The target is a plant O-methyltransferase dimerisation domain-containing protein.

Target sequence: MTEADRTYMHLMIFKILSSTKGRVSVKQIHKAIEPNMRISIRSLQRYLNGLVTWGLVAKDGETPQGFTLTATAKLLFLDLAKGIEH

Starting minibinder: QSKKEIKDVVIGTAVMAIVELVEELGGDLEKLRKQPLKYVRKSIRKAKRQLPDVSEEEFEEALMEFLKSL

Modelled complex:
Amino acid sequence: MTEADRTYMHLMIFKILSSTKGRVSVKQIHKAIEPNMRISIRSLQRYLNGLVTWGLVAKDGETPQGFTLTATAKLLFLDLAKGIEH
Amino acid sequence: QSKKEIKDVVIGTAVMAIVELVEELGGDLEKLRKQPLKYVRKSIRKAKRQLPDVSEEEFEEALMEFLKSL
Repeated sequence: MTEADRTYMHLMIFKILSSTKGRVSVKQIHKAIEPNMRISIRSLQRYLNGLVTWGLVAKDGETPQGFTLTATAKLLFLDLAKGIEH
Repeated sequence: QSKKEIKDVVIGTAVMAIVELVEELGGDLEKLRKQPLKYVRKSIRKAKRQLPDVSEEEFEEALMEFLKSL
């Protein structure tokens, strides 16, 4: 996976999770990404699970598995925005 | 390369740098939250390694736009 692909993937994951009301499945994220980069659903799921490990994303244990931004991630992003204004 | 794609590349590079810092800190999000300016500056420094011709101010503007859209 190229640096450009990683950059695009990060952008799209966080844009989709922030702009969607409720939970988002890996299939929904994959559908949004695949026109511009090739990645398997399995690889994307592993990456999302990594974000869960870091506390940035939460999974809900449903079928299909849903993903959301954690409350702490939203607060972190707000704090970072305030830091830029400072 | 359209102006939207350039902005998206700058934003994506900055977001990727933030995630990498979170990983380096073992997911200790509260550490980043306690010193937001410090970790914004670290994030921009990481991002500039990928895009050295983008100014610090350009990264700050792009990141602010993205963070405010959340």

All structures and outcomes described here are computed, not measured.

## Variant 1: R33I

Binder R33, in helix 2, lies against target L75 and L76 and forms a salt bridge with D79. Following R33I, the binder is predicted to bind far more weakly, so the starting design remains the running best. The variant cannot be placed reliably, possibly because isoleucine cannot pair with the aspartate.

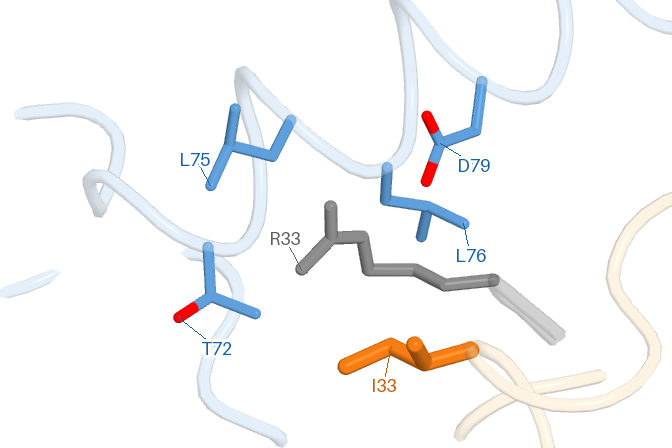
R33I overlaid on the earlier pose, with the old side chain gray, the new one orange, and target T72, L75, L76 and D79 blue. Throughout, dashed lines are the polar contacts of just the one model drawn; the text goes by what most predictions agree on, which may be fewer bonds.

## Variant 2: M64Y/F66N/K68R

In binder helix 4, M64 contacts target A81, I84 and E85, F66 contacts F14 and K15, and K68 pairs with E85. Taken together, the changes appear to strongly disfavor modelled binding and are dropped. Y64 keeps its partners, but N66 and R68 have no stable ones. Losing the aromatic ring is one plausible cause.

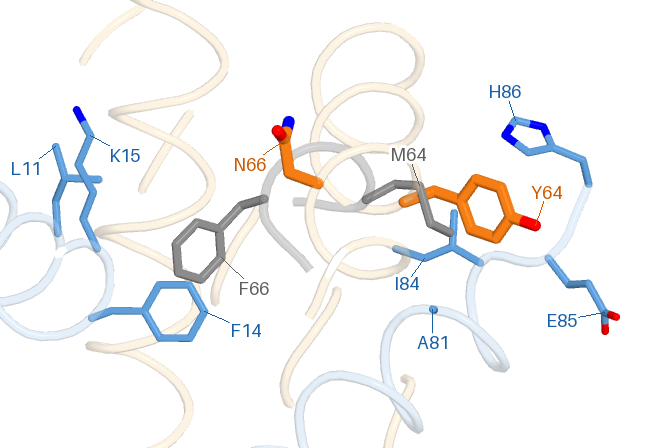
M64Y and F66N near target F14, K15, A81, I84 and E85.

## Variant 3: I18L

Binder I18, in helix 1, touches target L80. With I18L, predicted binding holds steady, and isoleucine stays. Leucine also reaches L80, suggesting that either branching pattern fits.

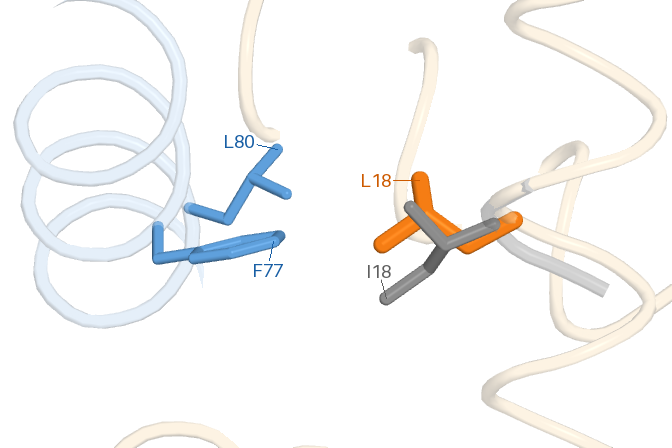
I18L beside target F77 and L80.

## Variant 4: E30D

Here E30D shortens a binder helix 2 residue that only grazes target T72. Predicted binding is essentially unaffected, and the change is not kept. Aspartate is just as peripheral, which probably explains the tolerance.

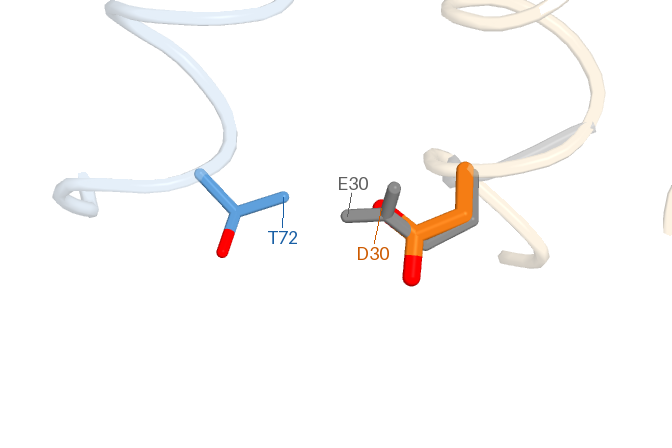
E30D beside target T72.

## Variant 5: F66D

Binder F66 rests against target F14 and K15. The binder with F66D is a far weaker predicted hit than the running best and is discarded. Aspartate makes no lasting contact, and packing shifts along binder helices 1 and 2. A small charged group seems a poor substitute for a ring beside target F14.

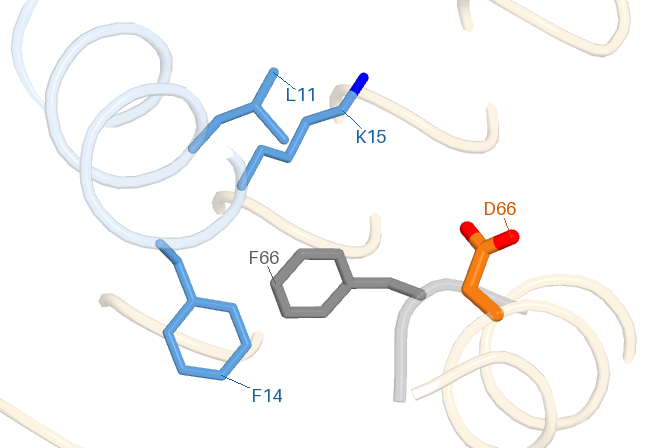
F66D near target L11, F14 and K15.

## Variant 6: G26F

Binder G26 sits in a loop at the edge of target W54. Following G26F, the binder is expected to bind much more weakly, so glycine stays. The added ring scarcely reaches W54, and the contacts do not explain the loss. The loop may need glycine's backbone freedom.

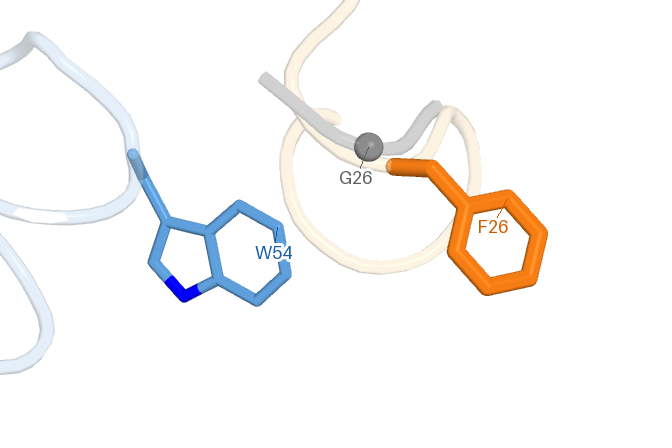
G26F beside target W54.

## Variant 7: R33A

This change truncates the binder arginine that meets target L75, L76 and D79. Taken on its own, R33A appears to strongly disfavor predicted binding and is dropped. No reliable pose emerges. As isoleucine fares similarly, the site likely needs arginine's reach, its charge or both.

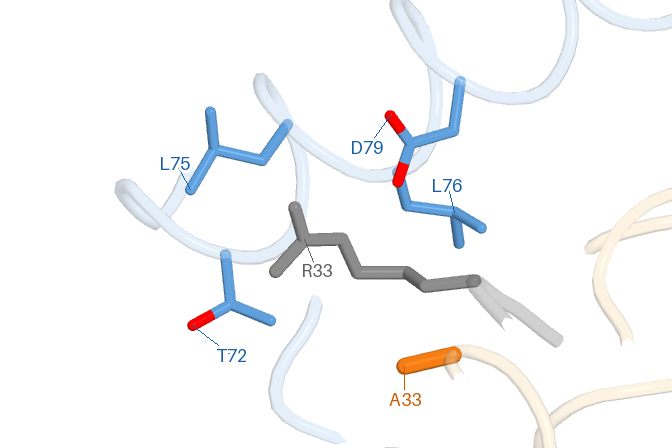
R33A overlaid on the earlier pose near target T72, L75, L76 and D79.

## Variant 8: E20K/E60L/M64R

Binder E20 forms a salt bridge with target R6, while E60 touches I84 and M64 touches A81, I84 and E85. With these changes, modelled binding drops sharply, and none is kept. L60 and R64 still meet I84, and R64 pairs with E85, but K20 loses its partner. Repulsion from target R6 may contribute, although E20K is not isolated.

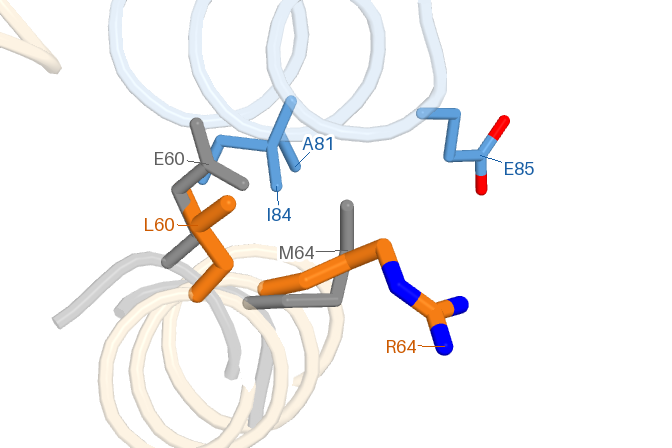
M64R and E60L near target A81, I84 and E85.

## Variant 9: M64K

Here M64K alone replaces the binder methionine lying against target A81, I84 and E85. Predicted binding is enhanced, and this variant becomes the running best. Lysine gives up A81 but keeps I84 and E85. Its aliphatic stem probably suits the isoleucine while its charge complements the glutamate.

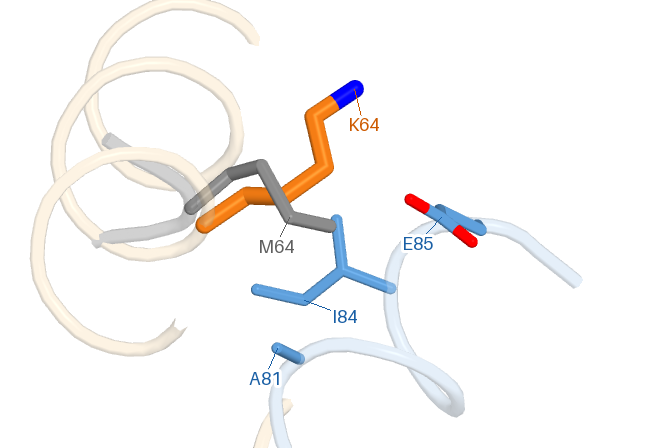
M64K near target A81, I84 and E85.

## Variant 10: M16L/E30M/R33G/L70F

Binder M16 contacts target E3, R6 and H10, E30 skirts T72, R33 pairs with D79, and terminal L70 meets S18 and F77. This variant is a far weaker predicted hit than the running best and is set aside. Binder L16 trades target E3 for T7, and F70 adds target L69 and K74, but M30 and G33 lose contact. The earlier single changes make R33G the likeliest cause.

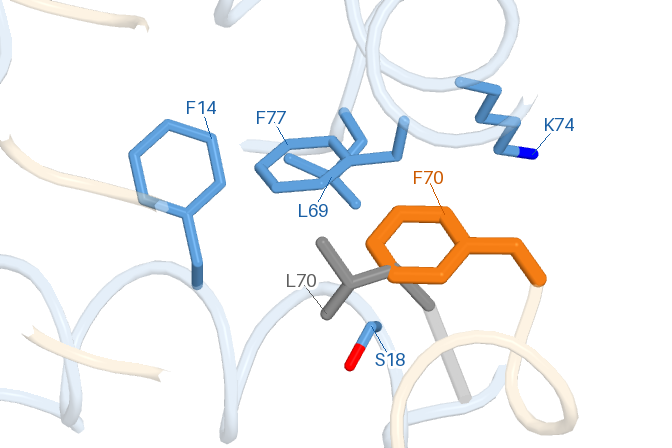
L70F near target S18, L69, K74 and F77.

## Variant 11: L29I/L37E/L67V

Binder L29 contacts target G55, L56 and T72, L37 brushes G83, and L67 meets F77, L80 and A81. Following these changes, the binder is predicted to bind more strongly, and all three carry forward. I29 adds target L76, E37 engages G83 and H86, and V67 exchanges L80 for L78. A better fit along the target's C-terminal stretch may be responsible, but no single change can be credited.

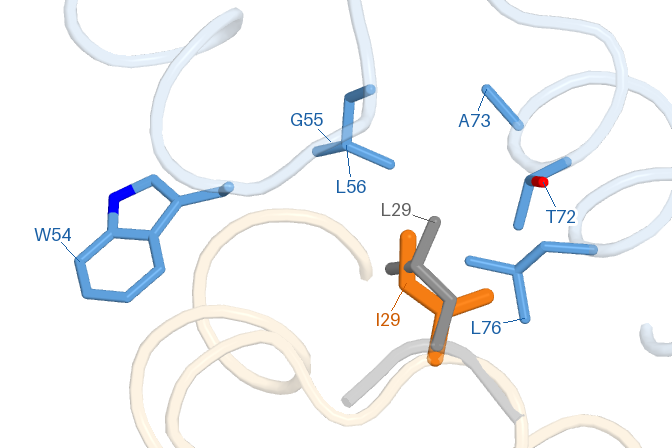
L29I near target G55, L56, T72 and L76.

## Variant 12: D8N/I11M/V15I/L32M

Binder D8 and I11 touch target L11, with D8 also pairing with K15. Binder V15 meets target F14 and F77, and L32 meets L76. As a set, the changes appear to favor modelled binding and enter the running best. N8 loses the salt bridge, M11 spans target L11 and K15, I15 retains only F14, and M32 stays on L76. Better nonpolar filling may outweigh the lost charge pair, though the individual effects are unresolved.

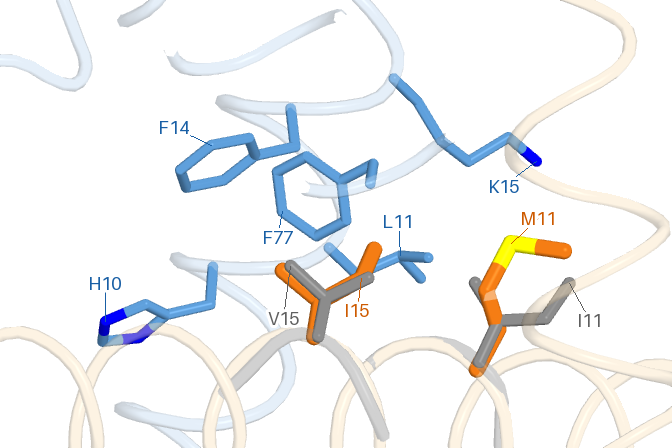
V15I and I11M near target L11, F14, K15 and F77.

## Variant 13: E23K/M32V/E37H

Binder E23 contacts target W54, M32 contacts L76, and E37 contacts G83 and H86. With these changes, computed binding holds steady, and the running best stands. K23 keeps W54, V32 adds target L80, and H37 keeps H86 while hydrogen bonding to the G83 backbone. These sites seem permissive, unless opposing effects cancel.

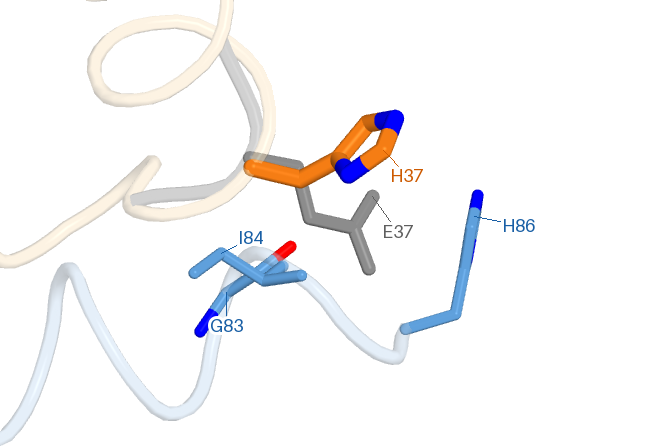
E37H near target G83, I84 and H86.

## Variant 14: V67I

Here V67I enlarges the binder residue nestled among target F77, L78 and A81. Predicted binding is little affected, and valine stays. Isoleucine has the same partners, so its extra carbon apparently fits without adding much.

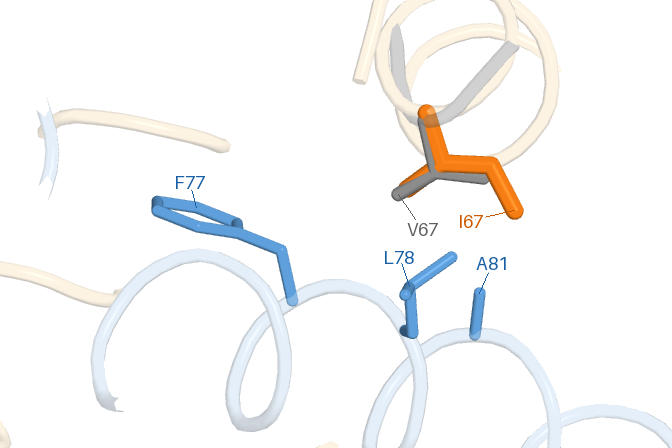
V67I near target F77, L78 and A81.

## Variant 15: I29F/P36A/V40M/R41K

Binder I29 contacts target L56, T72 and L76. In binder helix 3, P36 meets target D79 and L80, V40 meets L80, G83 and I84, and R41 grazes I84. This variant is a far weaker predicted hit than the running best and is dropped. It has no dependable pose from which to read contacts, so crowding by F29 or M40 is only a possibility.

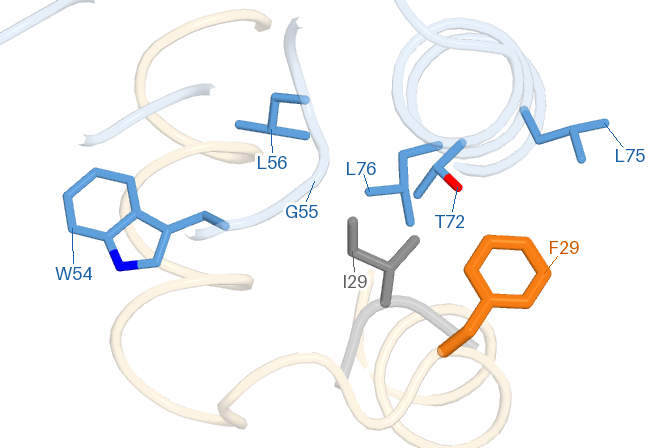
I29F near target L56, T72, L75 and L76.

## Variant 16: L63P

Binder L63, within helix 4, lies against target L80, A81 and I84. Following L63P, the binder is predicted to bind far more weakly, and leucine is retained. Proline has the same neighbors, while contacts shift along binder helix 1. Lacking a backbone amide hydrogen, it probably disturbs helix 4.

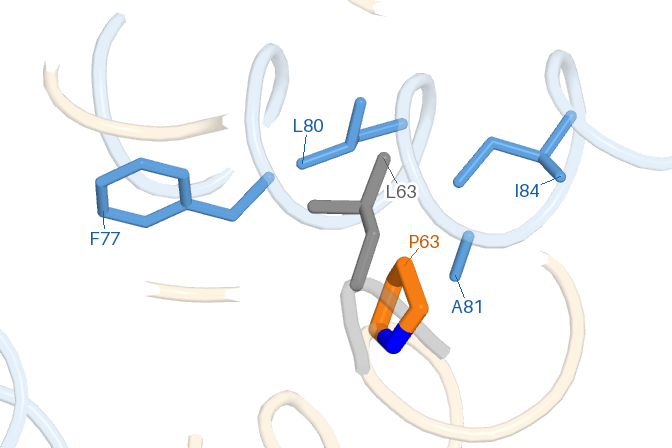
L63P near target F77, L80, A81 and I84.

## Variant 17: E37I/E60D/S69A

Binder E37 touches target G83 and H86, E60 touches I84, and S69 hydrogen bonds to S18. Together, the changes appear to strongly disfavor predicted binding and are rejected. D60 keeps I84, but I37 disengages and A69 cannot make the hydrogen bond. Either loss could matter, and neither is tested alone.

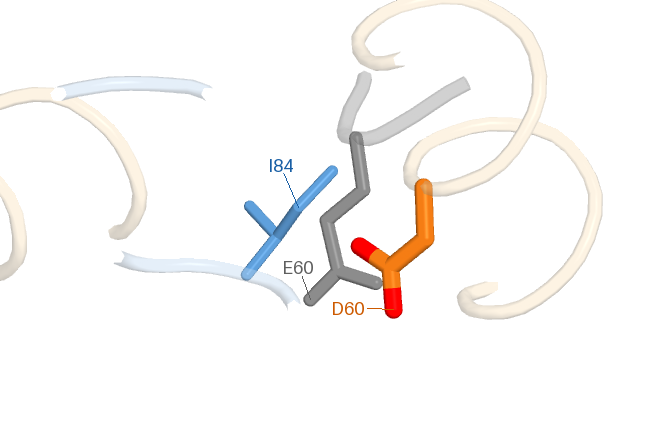
E60D beside target I84.

## Variant 18: I18V/E37Q/Q50R

Binder I18 contacts target F77 and L80, E37 contacts G83 and H86, and Q50 hardly reaches E3 and T7. With these changes, modelled binding stays level, and none is adopted. V18 keeps both partners, while Q37 keeps only H86. Binder R50 forms a salt bridge with target E3 but approaches positively charged R6, which may offset the gain.

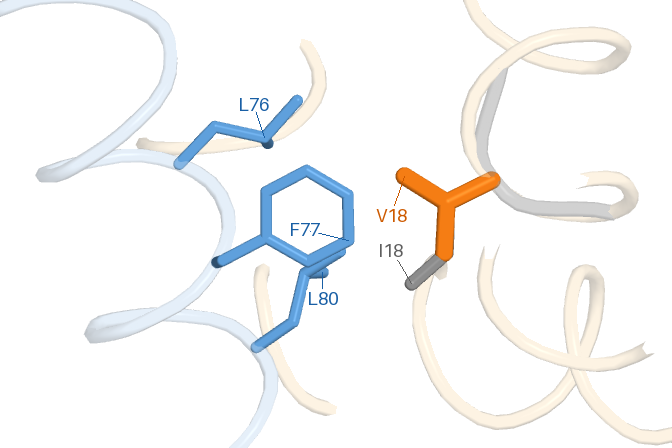
I18V near target L76, F77 and L80.

## Variant 19: M16H/V22M/I29T/E60L

Here the changes affect binder M16 (against target R6, T7 and H10), V22 (against L56), I29 (against L56, T72 and L76) and E60 (against I84). Predicted binding is about the same, and the running best stands. H16 adds a hydrogen bond to target H10, M22 gains W54, T29 loses L56, and L60 stays on I84. Gains and losses may balance.

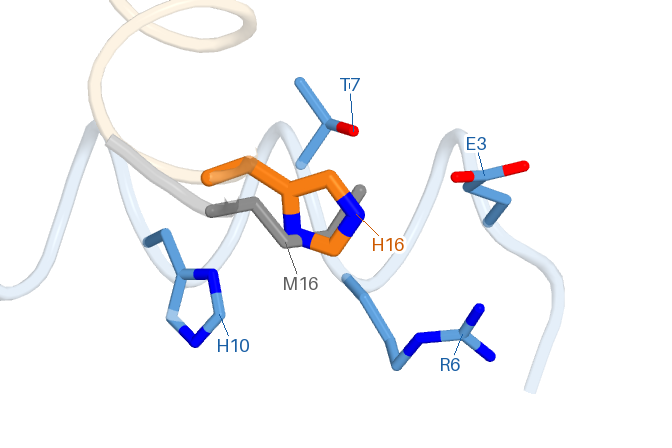
M16H near target E3, R6, T7 and H10.

## Final design

The best design overall is variant 12, which carries D8N/I11M/V15I/L29I/L32M/L37E/M64K/L67V. It is predicted to bind far better than the start, with a confidently modelled interface.

Final sequence: QSKKEIKNVVMGTAIMAIVELVEELGGDIEKMRKQPEKYVRKSIRKAKRQLPDVSEEEFEEALKEFVKSL

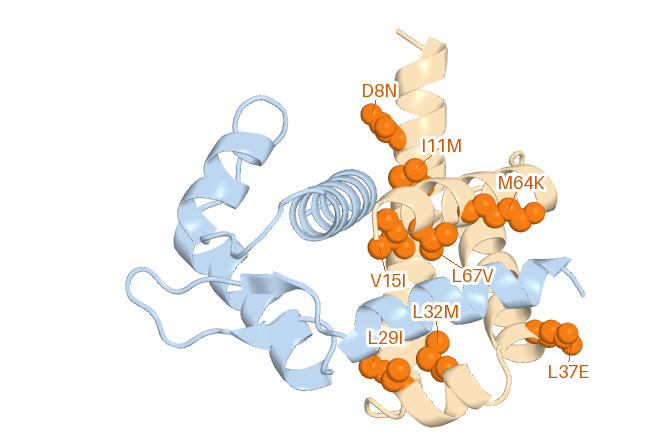
The final complex, with the target pale blue, the binder pale orange and side chains that differ from the start as orange spheres.

## What the target wants

The predictions favor a broad nonpolar face. Binder positions 11, 15, 16 and 19 cover the target helix bearing H10, L11 and F14, while medium-sized hydrophobic residues at 18, 29, 32, 40, 63 and 67 line the helix from L76 to I84. Conservative swaps at 18 and 67 are tolerated.

Single changes give the clearest support to arginine at binder position 33, paired with target D79, phenylalanine at 66, against F14, and lysine at 64, which forms a salt bridge with E85 in the final model. A polar residue at 37 near target H86 and serine at 69 facing S18 also seem favored, though that evidence comes from combined changes.

The predictions argue against short nonpolar residues at binder position 33, small polar or acidic ones at 66, a bulky replacement for loop G26, and proline at 63 within helix 4.